The target is N-acetylneuraminic acid mutarotase from *Salmonella*; the sequence shown may be one domain of it.

Target sequence: MSVFLNDELYVFGGVGKKNSESPLQVYSDVYKYSPVKNTWQKVDTISPVGLTGHTGVKLNETMVLITGGVNEHIFDKYFIDIAAADESEKNKVIYNYFNKPAKDYFFNKIVFIYNAKENTWKNAGELPDAGTAGSSSVMENNFLMLINGELKPGLRTDVIYRAMWDNDKLTWLKNSQLPPSPGEQQQEGLAGAFSGYSHGVLLVGGGANFSGSKQNYTNGKFYSHEGINKKWRDEVYGFG

Starting binder, the first running best: MKKYRVRIYDENGDLRQEIEPPDGDGEIRIRVYRTSKGKLRAVITIMNKYGEVKDVVTVNITNYIDITKLIVR

A model of the two together, with the target as the first chain:
């Protein structure tokens, strides 16, 4: 997740190794890139938790709203368990990680406000329902939309969270949904989609899902994407 | 009343102190760091027992860190 603030590109979080012998971990670092200087520098802050799969929108030249993402504690533990497992146990570690109901992944519901002028973080409330990872976000005229994402690894949602931003307060409106693709009965949902306004039209497109995962989950299979290949979607949705 | 385990980390992410209870309703994570201008700050994160973030604040720290003022007293 990245955003331009006062002509510099801010980048929040990510996943990587501390060194070649360490397990993967979720980062809480913040970096900025100056196009004028062609330089990177670490920002004098750290995020409240490690951030990956999060989304965010620029509020003004000094402030960004950040929400969603995986639970750092659960995700880092998975990396540790995988790194510690011998070859005979790795498949069991993978299965145990994915074979949980969505409520047990605790994706982030907090809405953070980062102030780049003061390098501070504050709580701006919670998402109205489930936390999500891999959602896309767009803000136009103080109207925020958080589009889809996943409720757990391998399970997307078609829900769109909608809110108004006014006087440093976020007010949630009734949720909406991304409609099904042509020829499909239900919308699986998208993770990693793009969204934005072009000539007054909200565009949503791209991203990926696992066709059939939602049905498997509804039928009681918690490892809902097991055996299903990820599909990168090519549909573009327009809302005017 | 909820009971929080308090954990204090340095800017490298290394745990420096852990305060009671060891098990409880969640964690108050305090990550202390020094800015490039030499000022001492902390990001305080309140999490439940599942690691879900429930609250956050950034505070400035002057010449003394009184951890009891931030967490339990």
């Amino acid at each position: 997740m990245s955003v331009f603030l006062n002509d510099e590109l801010y980048v929040f979080g990510g996943v990587g190794k501390k060194n070649s012998e360490s397990p993967l971990q979720v980062y809480s670092d913040v970096y900025k890139y100056s196009p004028v200087k062609n330089t990177w520098q670490k920002v004098d802050t750290i995020s409240p938790v490690g951030l990956t799969g999060h989304t965010g929108v620029k509020l003004n030249e000094t402030m960004v709203l950040i929400t969603g993402g995986v639970n750092e504690h659960i995700f880092d533990k998975y990396f540790i368990d995988i790194a510690a497992a011998d070859e005979s146990e790795k498949n069991k570690v993978i299965y145990n990680y994915f074979n949980k109901p969505a409520k047990d992944y605790f994706f982030n519901k907090i809405v953070f406000i980062y102030n780049a002028k003061e390098n501070t973080w504050k709580n701006a409330g919670e998402l109205p329902d489930a936390g999500t990872a891999g959602s896309s976000s767009v803000m136009e005229n103080n109207f925020l939309m958080l589009i889809n994402g996943e409720l757990k690894p391998g399970l997307r949602t078609d829900v769109i969270y909608r809110a108004m931003w006014d006087n440093d307060k976020l007010t949630w409106l009734k949720n909406s949904q991304l409609p099904p693709s042509p020829g499909e009965q239900q919308q699986e949902g998208l993770a990693g989609a793009f969204s934005g306004y072009s000539h007054g039209v909200l565009l949503v497109g791209g991203g990926a899902n696992f066709s059939g995962s939602k049905q498997n989950y509804t039928n009681g299979k918690f490892y809902s994407h097991e055996g299903i290949n990820k599909k990168w979607r090519d549909e573009v949705y327009g809302f005017g | 009343m909820k009971k929080y385990r308090v954990r204090i980390y340095d800017e490298n992410g290394d745990l420096r102190q852990e305060i009671e209870p060891p098990d409880g309703d969640g964690e108050i994570r305090i990550r202390v760091y020094r800015t490039s201008k030499g000022k001492l700050r902390a990001v305080i994160t309140i999490m439940n027992k599942y690691g879900e973030v429930k609250d956050v604040v950034t505070v400035n720290i002057t010449n003394y860190i009184d951890i009891t003022k931030l967490i339990v007293r």

Structures and binding effects alike come from a structure prediction model, not from a laboratory test.

## Variant 1: Val43Ser/Glu52Asp

Val43 lies on the binder's fourth strand, against the target's Pro48. Glu52, in a loop, rests on the target's Phe106. Val43Ser/Glu52Asp is worth a look, because it is predicted to impair binding to the target. The model no longer places the binder reliably, so there are no new contacts to read. Serine may suit Pro48 less well because it is polar, but the two edits came together and neither can be blamed alone. The running best stays as it was.

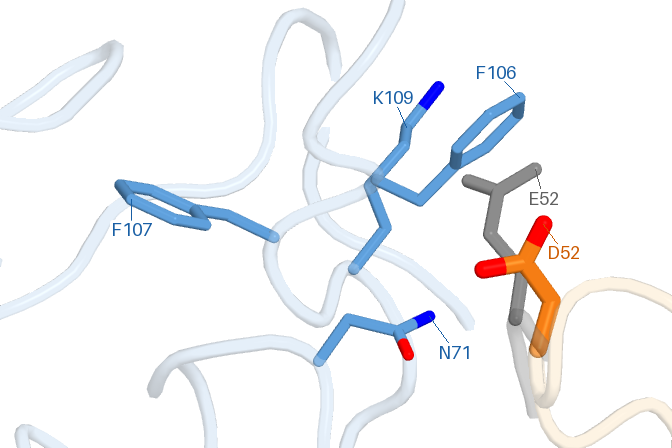
Close-up of Glu52Asp, with the old side chain in gray, the new one in orange and the target's Asn71, Phe106, Phe107 and Lys109 in blue. The close-ups each come from a single predicted structure, whose polar contacts are dashed; the text follows the consensus of the predictions, so the two can differ.

## Variant 2: Val53Ile

Val53 sits in a binder loop and fills a nonpolar patch made by the target's Val49, Ile110 and Phe112. Introducing Val53Ile is predicted to lower binding to the target. Here too the model finds no dependable placement. Isoleucine is just as nonpolar as valine but one carbon larger, so a plausible inference is that this spot has little room to spare. Val53 is kept.

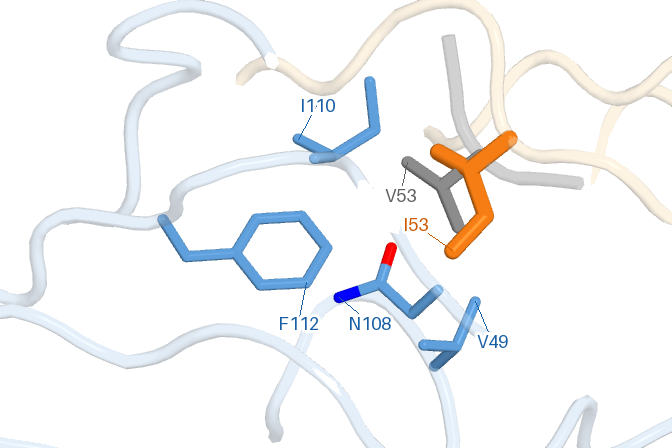
Close-up of Val53Ile beside the target's Val49, Asn108, Ile110 and Phe112.

## Variant 3: Asn12Gln

Asn12 is in a loop at the edge of the interface, with only a glancing contact to the target's Lys18. In comparison to the running best, the binder carrying Asn12Gln shows essentially no change in predicted affinity for the target. Gln12 has no lasting contact with the target. Both side chains are polar and uncharged, and so little was at stake here that a neutral result is unsurprising. The edit is not carried forward.

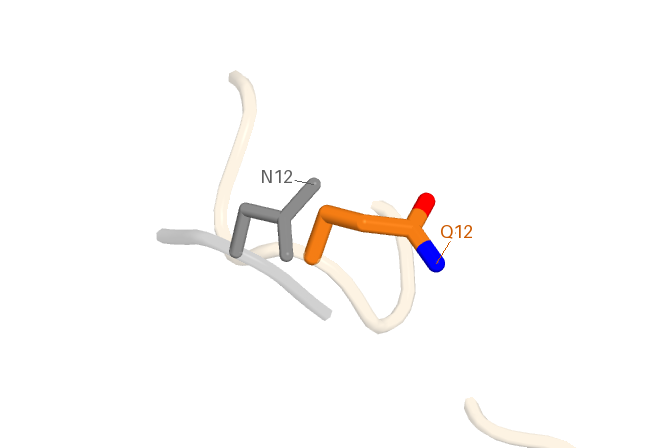
Close-up of Asn12Gln, where no target residue is close enough to be drawn.

## Variant 4: Arg29Val/Tyr33Glu

Both residues are on the binder's third strand. Arg29 forms a salt bridge with the target's Glu72, while Tyr33 lies over the target's Asp44, Thr45 and Ile46. Where Arg29Val/Tyr33Glu is made, this binder's predicted affinity slips. The binding pose is again uncertain. Charge offers a likely reason: one edit removes the positive partner of Glu72, and the other brings a negative side chain towards Asp44. Their shares cannot be separated, and the running best is unchanged.

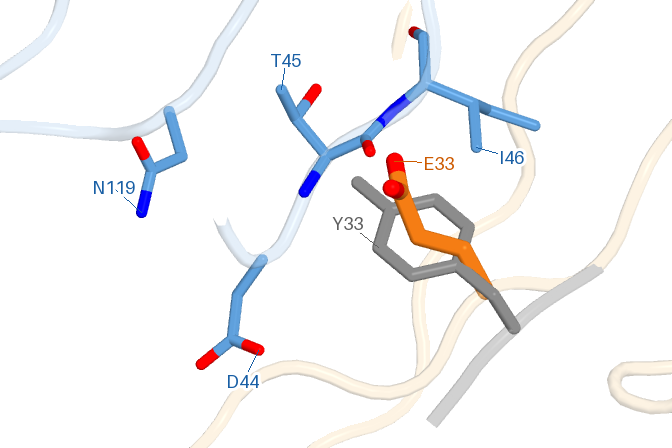
Close-up of Tyr33Glu, with the variant laid onto the earlier design's pose, near the target's Asp44, Thr45, Ile46 and Asn119.

## Variant 5: Met47Phe/Val56Phe

Met47, on strand four, only grazes the target's Val49. Val56, on strand five, touches the target's Pro48, Phe112, Lys122 and Asn123. Met47Phe/Val56Phe makes predicted binding far stronger. Phe47 now lies against Val49 and His73, and Phe56 keeps all of Val56's contacts and adds Trp121. The binder's Glu27 also gains a hydrogen bond to His73. In exchange, Val53 loses Phe112, and Thr58 loses its contact with Thr120 and its hydrogen bond to the backbone of Trp121. The larger aromatic side chains probably cover more nonpolar surface, though the pair does not show which matters more. This variant becomes the running best.

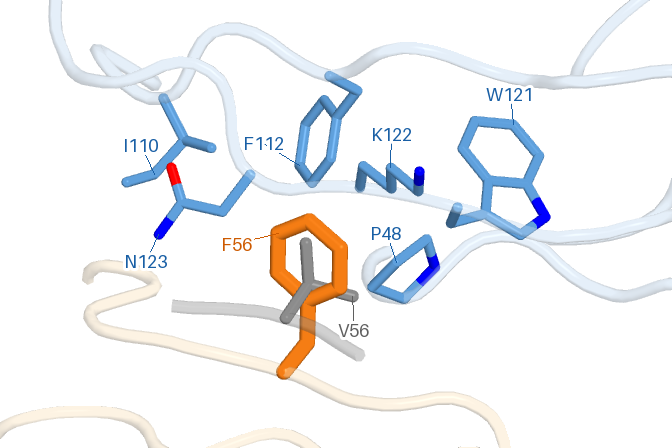
Close-up of Val56Phe with the target's Pro48, Ile110, Phe112, Trp121, Lys122 and Asn123.

## Variant 6: Arg41His

Arg41, on strand four, uses its side chain to hydrogen-bond to the backbone of the target's Asn119. Arg41His is worth a look, because it is predicted to impair binding to the target. His41 makes no lasting contact, and elsewhere the binder's Arg31 loses its salt bridge with Glu72. Histidine is shorter than arginine, which may be why it fails to replace the lost hydrogen bond. Arg41 is kept.

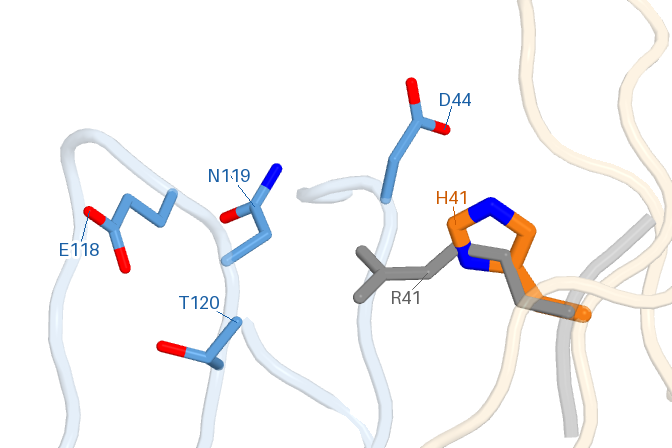
Close-up of Arg41His near the target's Asp44, Glu118, Asn119 and Thr120.

## Variant 7: Ser36His/Arg41Leu

Ser36, in a loop, hydrogen-bonds to the target's Asp44 through both its backbone and its side chain. Arg41 still holds the backbone of Asn119. Introducing Ser36His/Arg41Leu is expected to lower binding to the target. His36 keeps both hydrogen bonds and lies more closely against Asp44, but Leu41 merely brushes Asn119. Arg29 loses its hydrogen bond to the backbone of Pro48, and Arg31 its salt bridge with Glu72. Leucine cannot hydrogen-bond through its side chain, a likely part of the cost, although Ser36His may contribute too. The running best stands.

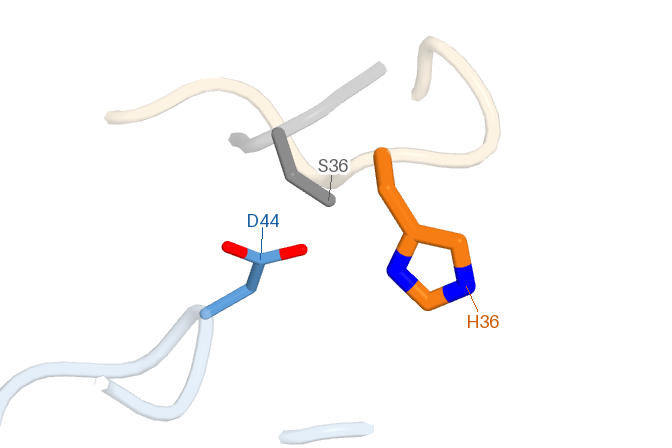
Close-up of Ser36His beside the target's Asp44.

## Variant 8: Phe47Tyr/Phe56Ile

This variant edits both phenylalanines of the running best: Phe47, against the target's Val49 and His73, and Phe56, against Pro48, Phe112, Trp121, Lys122 and Asn123. In comparison to the running best, the binder carrying Phe47Tyr/Phe56Ile shows a large predicted loss of affinity for the target. The model gives no trustworthy placement, so the contacts cannot say why. One edit adds a hydroxyl and the other removes an aromatic ring; from this pair alone, either could be responsible. Both phenylalanines remain.

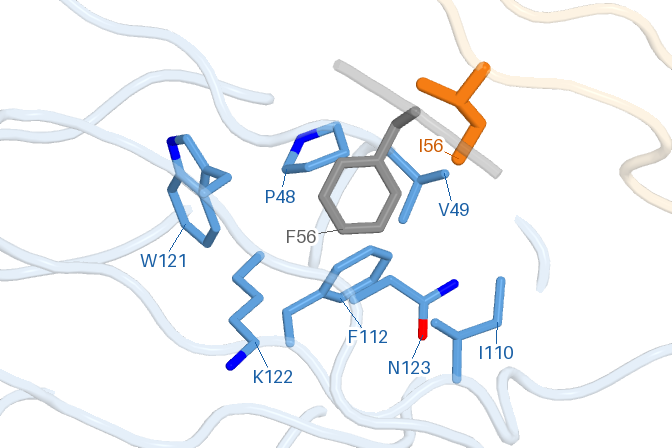
Close-up of Phe56Ile with the target's Pro48, Val49, Ile110, Phe112, Trp121, Lys122 and Asn123.

## Variant 9: Phe47Tyr

Here the edit at position 47 stands alone, again starting from a phenylalanine that touches the target's Val49 and His73. Where Phe47Tyr is made, this binder's modelled affinity slips a long way. Yet Tyr47 reaches the same two residues. Around it, Arg31 trades its salt bridge with Glu72 for hydrogen bonds to the backbone of Ser47 and Pro48, Arg29 loses its own bond to Pro48's backbone, and Thr45 loses its packing there. The added hydroxyl is the only difference in the side chain, so its polarity may be unwelcome here, but the contacts do not fully explain so large a drop. Phe47 is kept.

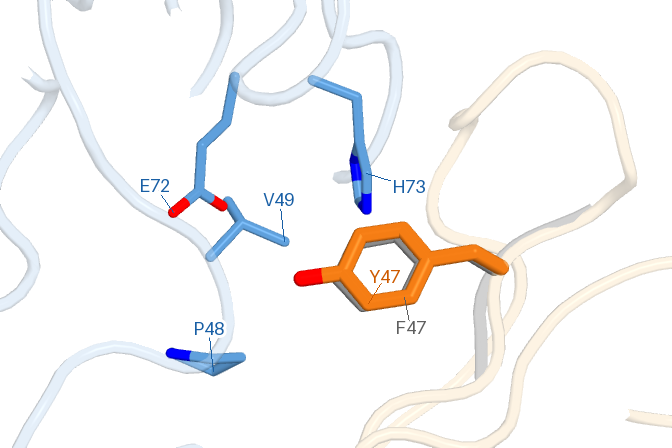
Close-up of Phe47Tyr with the target's Pro48, Val49, Glu72 and His73.

## Variant 10: Tyr33Ile

In the running best, Tyr33 on strand three rests against the target's Thr45 and Ile46. Tyr33Ile makes predicted binding stronger. Ile33 keeps both contacts. Nearby, Arg31 gives up its salt bridge with Glu72 and gains hydrogen bonds to the backbone of Ser47 and Pro48, while Val43 moves off Pro48. A compact, wholly nonpolar side chain probably suits Ile46 well. This variant is the new running best.

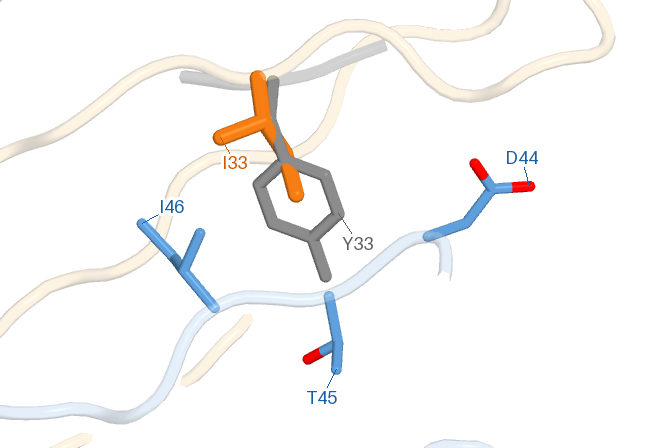
Close-up of Tyr33Ile with the target's Asp44, Thr45 and Ile46.

## Variant 11: Gly13Asp/Phe56Leu

Gly13, in a loop, has only a faint contact with the target's Lys18; Phe56 keeps its broad contact on strand five. Gly13Asp/Phe56Leu is worth a look, because it is predicted to impair binding to the target. Asp13 makes no steady contact, despite a charge opposite to that of Lys18. Leu56 touches all five of Phe56's partners, but Arg31 loses its hydrogen bonds to the backbone of Ser47 and Pro48. Leucine lacks the aromatic ring, which may matter, though the edits are not separated. The running best holds.

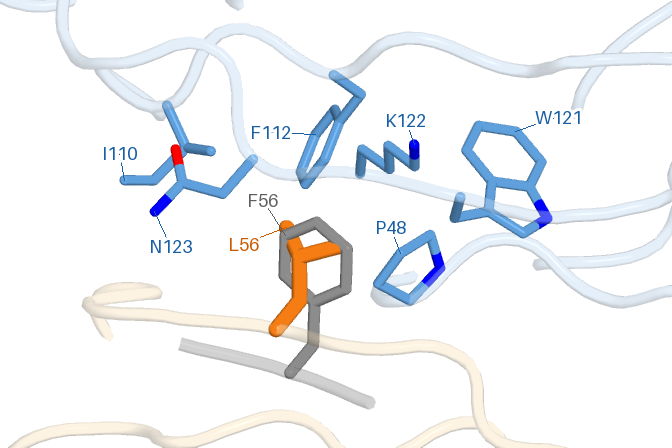
Close-up of Phe56Leu with the target's Pro48, Ile110, Phe112, Trp121, Lys122 and Asn123.

## Variant 12: Glu27Arg/Thr58Ile

Glu27, on strand three, hydrogen-bonds to the target's His73. Thr58, on strand five, has no steady contact in the running best. Introducing Glu27Arg/Thr58Ile is predicted to lower binding to the target. Arg27 barely reaches His73, while Ile58 settles against Trp121 and Phe56 gains Ile110. The backbone hydrogen bond from the binder's Tyr50 to Asn71 is lost. The missing bond to His73 may contribute, but this pair cannot apportion the effect. Neither edit is carried forward.

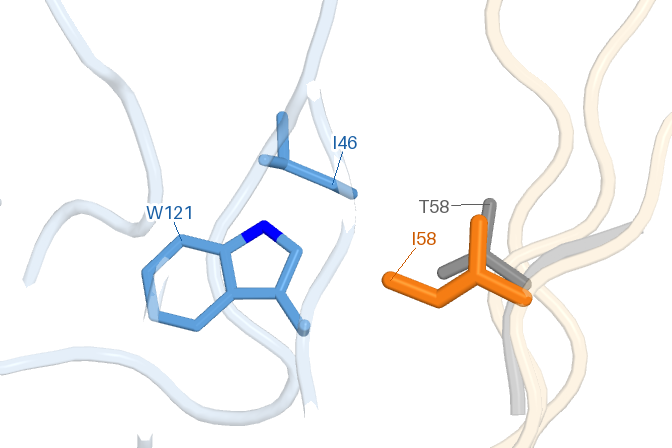
Close-up of Thr58Ile near the target's Ile46 and Trp121.

## Variant 13: Thr58Ile

Now Thr58, still without a steady target contact, is edited alone. In comparison to the running best, the binder carrying Thr58Ile shows a predicted loss of affinity for the target. Ile58 again meets Trp121, and Phe56 again gains Ile110. Nothing in the contacts explains the loss: added nonpolar contact does not guarantee better predicted binding. Thr58 is kept.

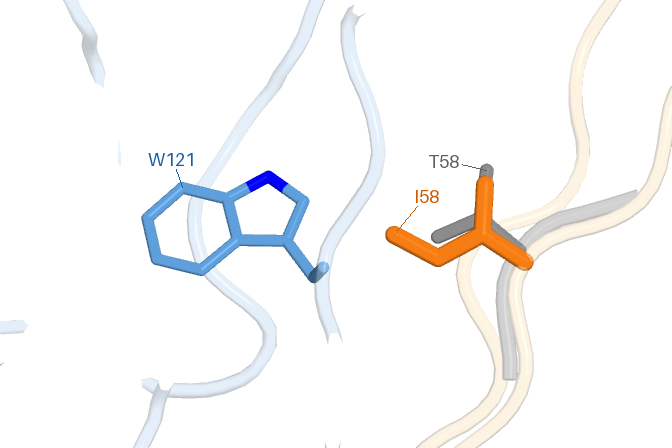
Close-up of Thr58Ile beside the target's Trp121.

## Variant 14: Glu27Asp/Lys54Pro

Glu27 holds the target's His73 by a hydrogen bond, and Lys54, on strand five, forms a salt bridge with the target's Glu126. Where Glu27Asp/Lys54Pro is made, this binder's predicted affinity slips far. Asp27 has no steady contact, and Pro54 has only a weak one, with Asn123. Aspartate is shorter than glutamate and proline carries no charge, so losing both polar links is a reasonable explanation, with the shares unknown. The running best is unchanged.

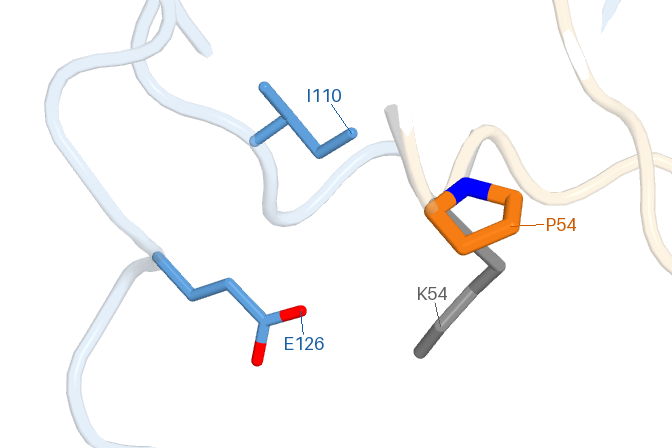
Close-up of Lys54Pro near the target's Ile110 and Glu126.

## Variant 15: Glu27Arg/Arg41His

Glu27 still bonds to His73, and Arg41 now reaches the backbone of both Asp44 and Asn119. Glu27Arg/Arg41His makes predicted binding weaker. Arg27 and His41 keep only slight contacts in these places, and Arg31 loses its hydrogen bond to Pro48's backbone. Val43 gains Pro48 and Thr58 gains Trp121, without rescuing the prediction. The lost hydrogen bonds at both positions are a likely cause. The running best is not replaced.

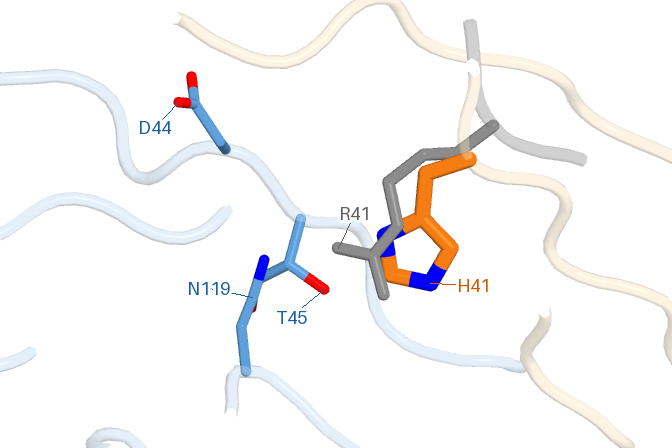
Close-up of Arg41His with the target's Asp44, Thr45 and Asn119.

## The final design

The overall best is the binder with Tyr33Ile, Met47Phe and Val56Phe, predicted to bind far better than the starting design.

Final binder sequence: MKKYRVRIYDENGDLRQEIEPPDGDGEIRIRVIRTSKGKLRAVITIFNKYGEVKDFVTVNITNYIDITKLIVR

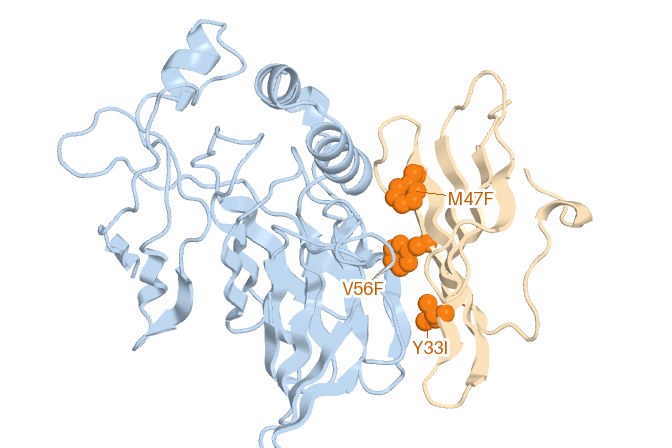
The whole final complex, with the target in pale blue, the binder in pale orange and the side chains that differ from the start as orange spheres.

## What this target wants from a binder

The predictions favor a nonpolar center with polar anchors around it. At binder position 56, they favor phenylalanine against the target's Pro48, Phe112 and Trp121; the smaller valine, leucine and isoleucine all fare worse, though always alongside another edit. Position 47 favors phenylalanine near Val49 and His73, and tyrosine alone is costly. Position 33 favors isoleucine over tyrosine beside Thr45 and Ile46; glutamate looks unsuitable, with the doubt that Arg29 changed too. Position 53 favors valine, since even isoleucine alone does worse.

Among the anchors, Arg41 has the clearest support: histidine alone weakens predicted binding, and leucine does no better in a pair. Keeping Arg29 opposite Glu72, Glu27 near His73 and Lys54 opposite Glu126 is sensible, but none of these was tested alone. Thr58 is also best kept, for reasons the contacts do not reveal, while position 12 tolerates glutamine.

What to avoid, then, is a hydroxyl at 47, extra bulk at 53, and the loss of Arg41's hydrogen bonds. New contacts alone are not a safe guide.